Researcher: The target is an Fe-S oxidoreductase from Leucobacter ruminantium, possibly a single domain of it: MQLGSRWAAGAEPHRAVPPQLHRLIAEQEAAHPDAASWTLTWLEGRPRCALDDLVIVTLDGAGLAIVESESESSEDDWLD

The starting design is a nanobody: EVQLVESGGGLVQAGGSLRLSCVASGITISKYMMAWYRQPPGNERDWVATIKGDIILYADSVKGRFTVSRDNAKNTLYLQMNSLEPEDTATYYCWDISNKIWGQGTLVTVSS

Structure prediction before any mutation:
């Protein structure tokens, strides 16, 4: 059984979370005070820290911390 | 039980300074995320500043004027507010994100 690493929102991130994500994680916790937990997964060698179903904190191709929204972008892909 | 008690609020003229304190009991603030929020009269509660470990964050509206800090030996969170403006008038709350606990608040009134 493969489970992602999890930790409570507001707690110190799991030790496998790269330190350069810690600032942006704290920013998202402040923006979402009611959120419950983070889950760390890996996609194509990049860490992805998901805060509930709200946002993902990850690294871009240049190694900079970025925030991705999980749920709302699919409406913007409607055909014109 | 977890309790947060804010103090240091009051009436101050624009351009002045105040230092708010939040004394915590039942938690060790140095290990967890603590934050200041404020609620202006008749408005929604706004985030002000966060301290989490060595990470310190500020809302754009207060950056450069407010400083958050803590004294781990006294289990106390501080907010130093400089160059106060009437817009900073609000009840200021200390927030423990991990336990979802608010303090009672301390009123800051900035007069022009």
């Amino acid at each position: 059984m493969q489970l992602g690493s999890r930790w409570a929102a507001g707690a110190e991130p799991h030790r496998a979370v790269p330190p350069q994500l810690h600032r942006l994680i704290a920013e998202q916790e402040a923006a979402h005070p009611d959120a419950a937990s983070w889950t760390l997964t890996w996609l194509e060698g990049r860490p992805r820290c998901a805060l509930d179903d709200l946002v993902i904190v990850t690294l871009d191709g240049a190694g900079l911390a970025i925030v991705e929204s999980e749920s709302e972008s699919s409406e913007d892909d409607w055909l014109d | 039980e977890v309790q947060l008690v804010e103090s240091g609020g009051g009436l101050v003229q624009a351009g002045g300074s105040l230092r708010l304190s939040c004394v915590a009991s039942g938690i060790t603030i140095s290990k967890y995320m603590m934050a200041w929020y404020r609620q202006p009269p008749g408005n929604e509660r706004d985030w002000v500043a966060t301290i989490k470990g060595d990470i310190i964050l500020y809302a754009d509206s207060v950056k450069g004027r407010f400083t958050v800090s803590r004294d781990n030996a006294k289990n106390t969170l501080y907010l130093q507010m400089n160059s106060l403006e009437p817009e900073d008038t609000a009840t200021y709350y200390c927030w423990d994100i991990s336990n979802k606990i608010w303090g009672q608040g301390t009123l800051v009134t900035v007069s022009s």

How does it sit on the target?

Modeller: All structures and outcomes here are computed, with no experimental measurements behind them. Numbering runs sequentially along each chain, without an antibody scheme.

The nanobody covers a target helix and its neighbouring loops. Its M33, in CDR1, lies against the target's G10, A26, E29 and A30. In CDR2, K52 forms a salt bridge with target E29, while I55 and L57 line the helix. Framework residues Y37 and W47 meet target A30, and CDR3's W95 and K100 reach the loop around target P33.

Researcher: Characterise the effect of M33K on binding.

Modeller: Strongly unfavourable, by prediction. Methionine fits against the target's small G10, A26 and A30, and the mutant has no reliable placement. Burying a charge there is probably costly, even with target E29 nearby. The starting design remains the baseline.

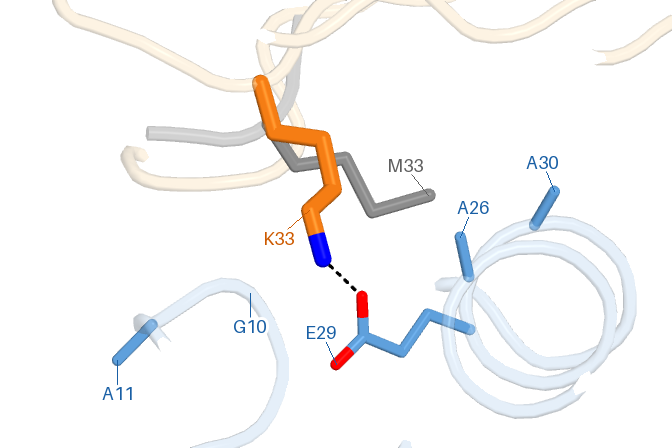
M33K beside target G10, A11, A26, E29 and A30, with the old side chain gray, the new one orange and target residues blue. The close-ups each come from a single predicted structure, whose polar contacts are dashed; some don't hold up in repeat predictions, and the text doesn't count them.

Researcher: Is I97A with S98L a downgrade from the baseline?

Modeller: No, a predicted upgrade, and both mutations carry forward. These CDR3 positions only graze the target: 97 stays near its A9 and G10 but leaves E29, while 98 trades G10 for A8. Elsewhere, binder Y37 gains contact with target P33. The benefit may be indirect, and neither mutation can take sole credit.

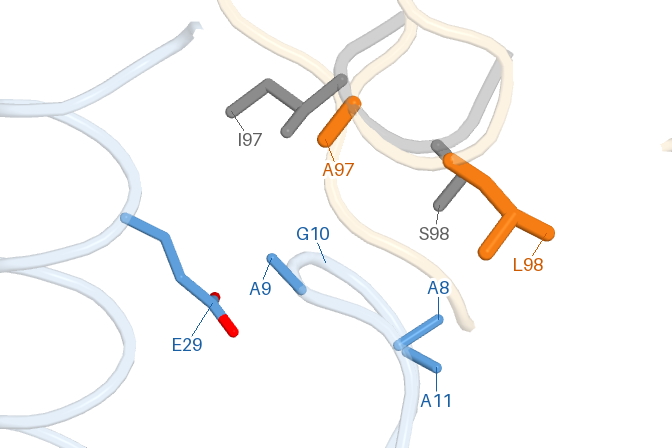
I97A and S98L with target A8, A9, G10, A11 and E29.

Researcher: True or false: M33R with I55V weakens predicted binding.

Modeller: True, and greatly. In the baseline, M33 shares a backbone hydrogen bond with target G10, and I55 rests against target H22, R23 and A26. The mutant cannot be placed with confidence. Arginine may share lysine's difficulty, though the shorter valine could contribute.

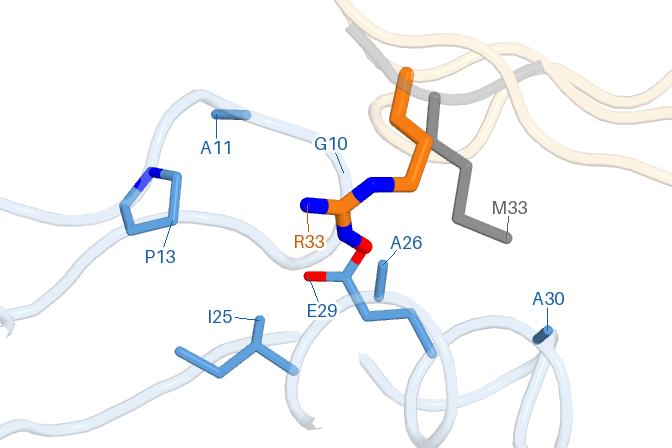
M33R among target residues including G10, A26, E29 and A30.

Researcher: How would T50F with K52T change the interaction?

Modeller: It is expected to weaken it considerably. F50 presses against target A30, which threonine only skims. But T52 loses lysine's salt bridge to target E29, its hydrogen bond to the A11 backbone and its contact with G10. Binder M33 also loses packing. Those losses plausibly outweigh the gains, although the two mutations are not separated.

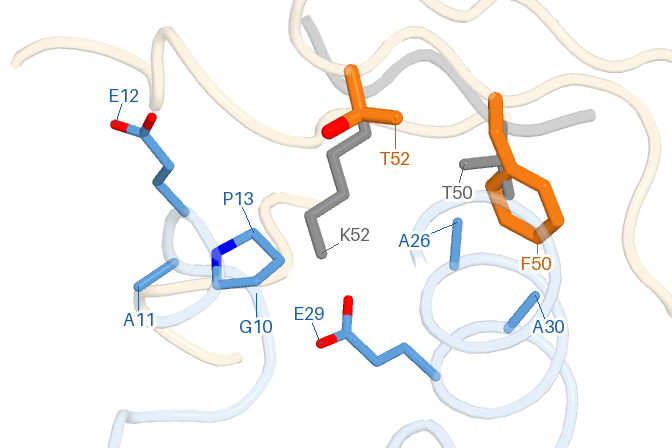
T50F and K52T near target G10, A11, A26, E29 and A30.

Researcher: Does combining L57H, W95Y and K100T damage the interface?

Modeller: Yes, predicted binding suffers badly. Baseline L57 covers target R23, A26 and E27, W95 lies against target P33, and K100 hydrogen-bonds to the backbone of target P33 and A35. Contacts with both helix and loop are at stake, and without a trustworthy mutant structure the blame cannot be divided.

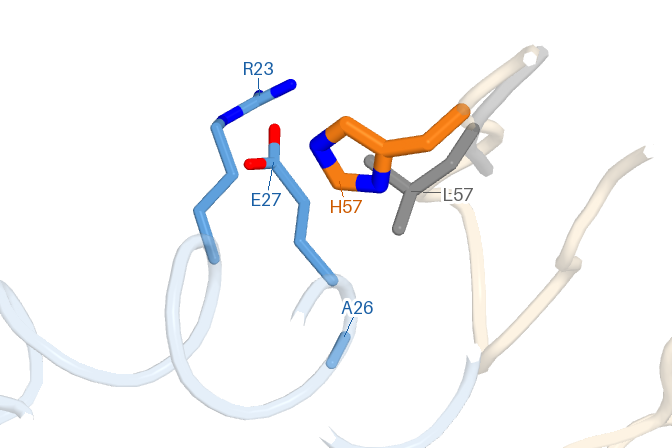
L57H beside target R23, A26 and E27.

Researcher: What is the effect of M33W, K52I and I56L together?

Modeller: Very unfavourable in the prediction, with no convincing bound arrangement. Tryptophan may crowd methionine's space, and isoleucine cannot reproduce K52's salt bridge with target E29. Binder I56 only brushes target R23, so its part is unclear.

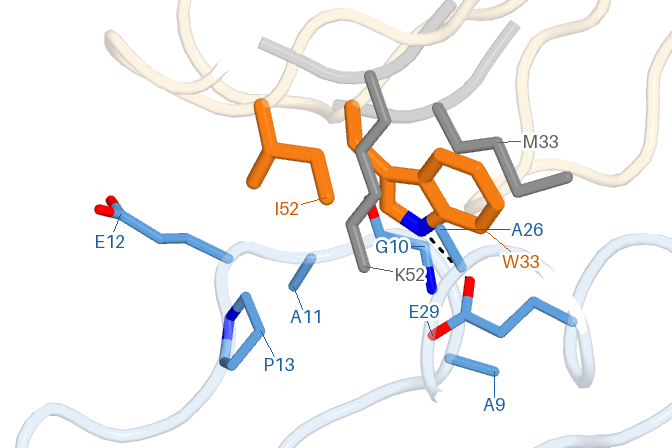
M33W and K52I with the target's A9 to P13 stretch, A26 and E29.

Researcher: Should the K52Y, I56T and L57D mutant count as a downgrade?

Modeller: Yes, a large predicted downgrade. The nanobody shifts, and residue 52 leaves target G10, A11 and E29 for H22, R23 and A26. T56 makes no lasting contact. D57 forms a salt bridge with target R23 but sits near the negatively charged E27, so repulsion may offset the attraction.

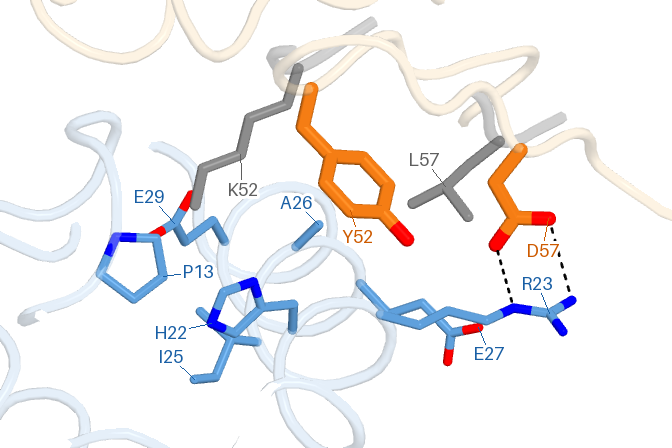
K52Y and L57D near target H22, R23, A26, E27 and E29.

Researcher: True or false: M33K makes the present baseline a weaker predicted binder.

Modeller: True, it is modelled as much weaker. Methionine's contacts with target G10, E29 and A30 give way to an uncertain placement. Having A97 and L98 does not make lysine acceptable here.

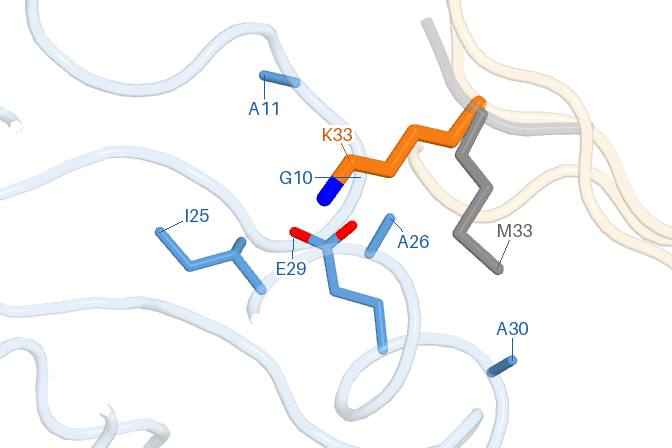
M33K laid onto the earlier design's pose, near target G10, A26, E29 and A30.

Researcher: How would L57V change the interaction?

Modeller: It would weaken it sharply, according to the prediction. The nanobody moves, with V57 meeting target A30 and A31 instead of R23, A26 and E27. Binder Y37 and M33 lose their hydrogen bonds to the target backbone. With its present neighbours, valine may be too short to fill leucine's space.

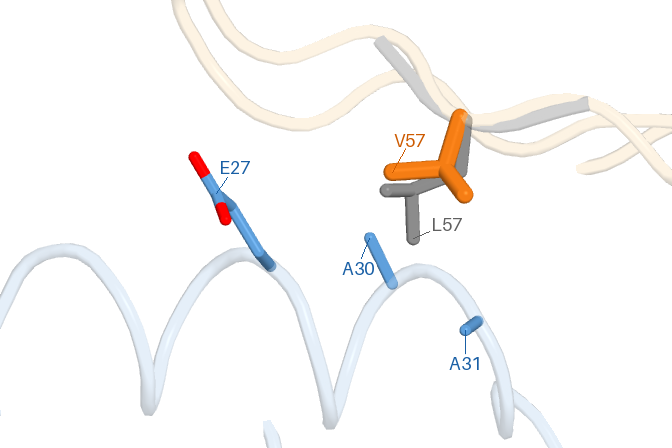
L57V with target E27, A30 and A31, the old binder laid onto the new pose.

Researcher: Does L57M damage the interface?

Modeller: No, predicted binding holds about level. Methionine covers the same target R23, A26 and E27, suggesting that a flexible nonpolar chain of similar size can stand in for leucine. The baseline keeps L57.

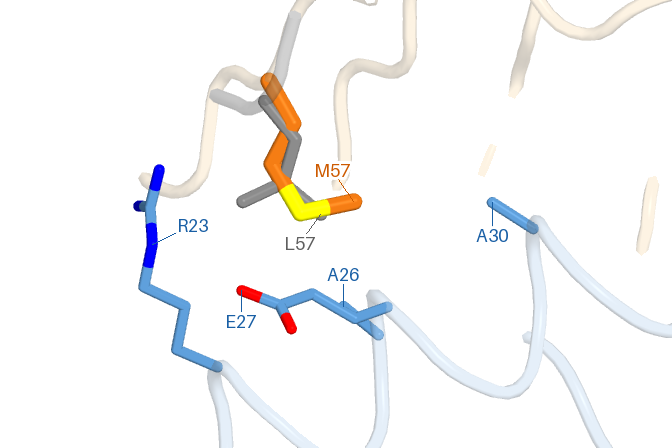
L57M beside target R23, A26, E27 and A30.

Researcher: Characterise the effect of I56S.

Modeller: Unfavourable: computed binding suffers, though less than in the earlier losses. Both side chains make only glancing contact with target R23, so the contacts do not explain it.

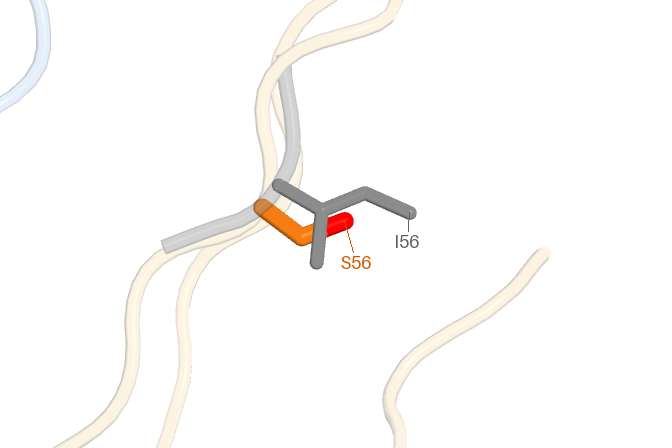
I56S, with no target residue close enough to be drawn.

Researcher: Is L57Y a downgrade from the baseline?

Modeller: Yes, a steep one in the model. Tyrosine keeps target R23 and A26 but loses E27. Binder I55 comes away from target H22 and A26, and M33 loses its backbone hydrogen bond. The ring may be too bulky for its neighbours to stay seated.

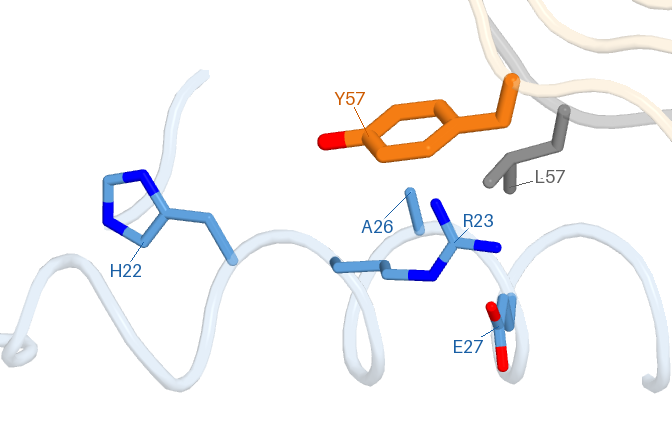
L57Y beside target H22, R23, A26 and E27.

Researcher: True or false: L57K, W95Y and L98Y together weaken predicted binding.

Modeller: True, by a wide margin, and no dependable complex emerges. The mutant puts a charge where leucine meets the helix, shrinks the ring facing target P33, and adds bulk near target A8, A9 and A11. Any of these could contribute.

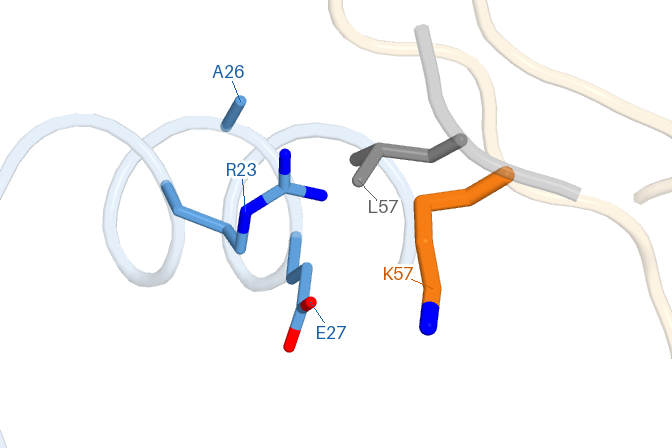
L57K beside target R23, A26 and E27.

Researcher: How would M34L change the interaction?

Modeller: It is predicted to strengthen it, and L34 joins the baseline. Neither side chain at this CDR1 position consistently touches the target. Binder I56 gains a backbone hydrogen bond to target R23, while M33 loses its own to target G10. This position usually faces the nanobody's core, so it may subtly adjust the binding loops.

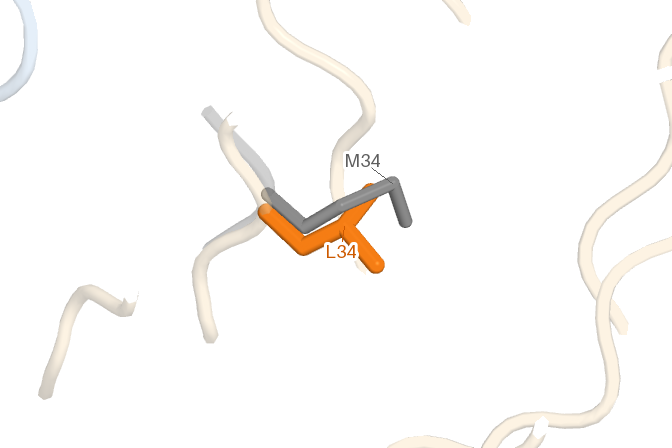
M34L, with no target residue near enough to be drawn.

Researcher: With L34 in place, does M33K damage the interface?

Modeller: Yes, expected binding again suffers severely. M33 still nestles against target G10, E29 and A30, whereas the lysine mutant has no credible docked position. The same result in different backgrounds suggests the problem is local.

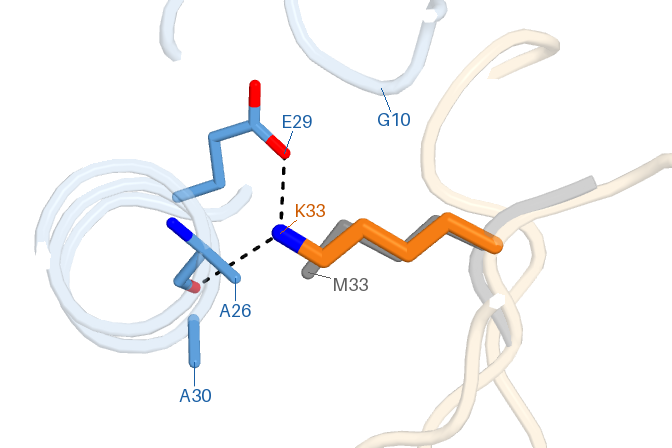
M33K with target G10, A26, E29 and A30.

Researcher: What is the effect of T50I, I55L and L57V together?

Modeller: Favourable: predicted binding improves, and all three carry forward. Where T50 only skims target A30, I50 lies across A26, E27 and A30. L55 keeps only target R23, and V57 holds R23 and E27. Binder M33, Y37 and W47 gain helix contacts, though some others go, including I56's hydrogen bond.

Valine alone fares badly at 57 in the earlier baseline. Here I50 may compensate by covering target A26, but L55 and L34 also differ, so that remains an inference.

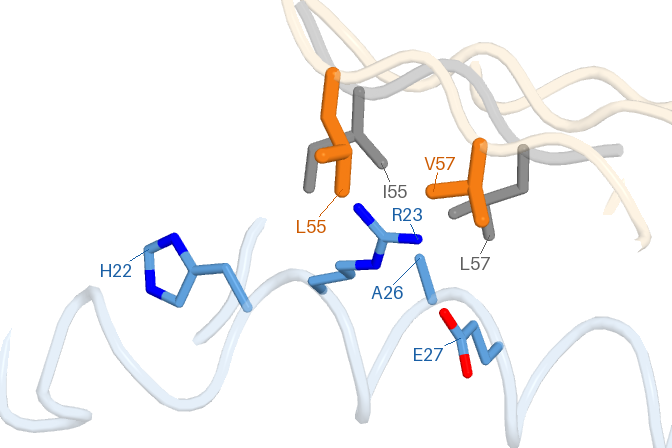
I55L and L57V with target H22, R23, A26 and E27.

Researcher: Which design is best overall?

Modeller: The one carrying M34L, T50I, I55L, L57V, I97A and S98L. Its predicted binding is far better than the starting design's, and its interface is modelled with confidence: EVQLVESGGGLVQAGGSLRLSCVASGITISKYMLAWYRQPPGNERDWVAIIKGDLIVYADSVKGRFTVSRDNAKNTLYLQMNSLEPEDTATYYCWDALNKIWGQGTLVTVSS

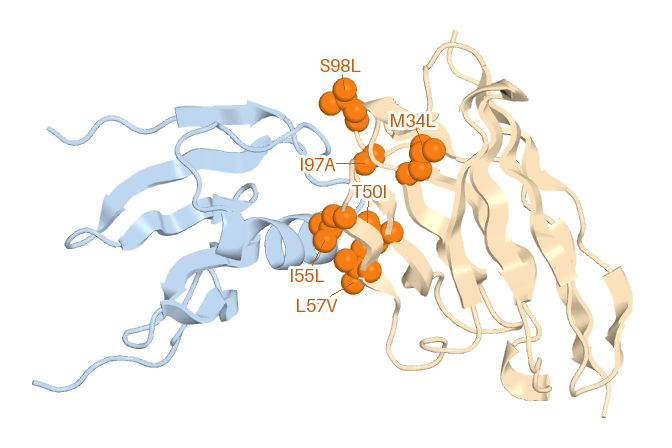
The whole final complex, with the target pale blue, the binder pale orange and side chains that differ from the start as orange spheres.

Researcher: What does this target want from a binder?

Modeller: The predictions favour nonpolar cover over the target helix, around A26 and A30 and alongside R23 and E27. On the binder, that means methionine at 33 and medium-sized nonpolar residues at 50, 55 and 57, chosen as a set. Leucine or methionine suits 57, while valine succeeds only alongside other mutations.

Around that patch, they favour keeping K52 for target E29 and the A11 backbone, aromatic Y37 and W47 against target A30, W95 against target P33, and K100 for the backbone of that loop. Support for these comes from contacts or combined mutations only. Positions with little direct contact matter too: leucine at 34, isoleucine over serine at 56, and the A97 and L98 pair are all preferred.

The predictions argue against lysine at 33 and tyrosine at 57. Less directly, they also disfavour arginine or tryptophan at 33, charged or polar residues at 57, and giving up the salt bridge at 52.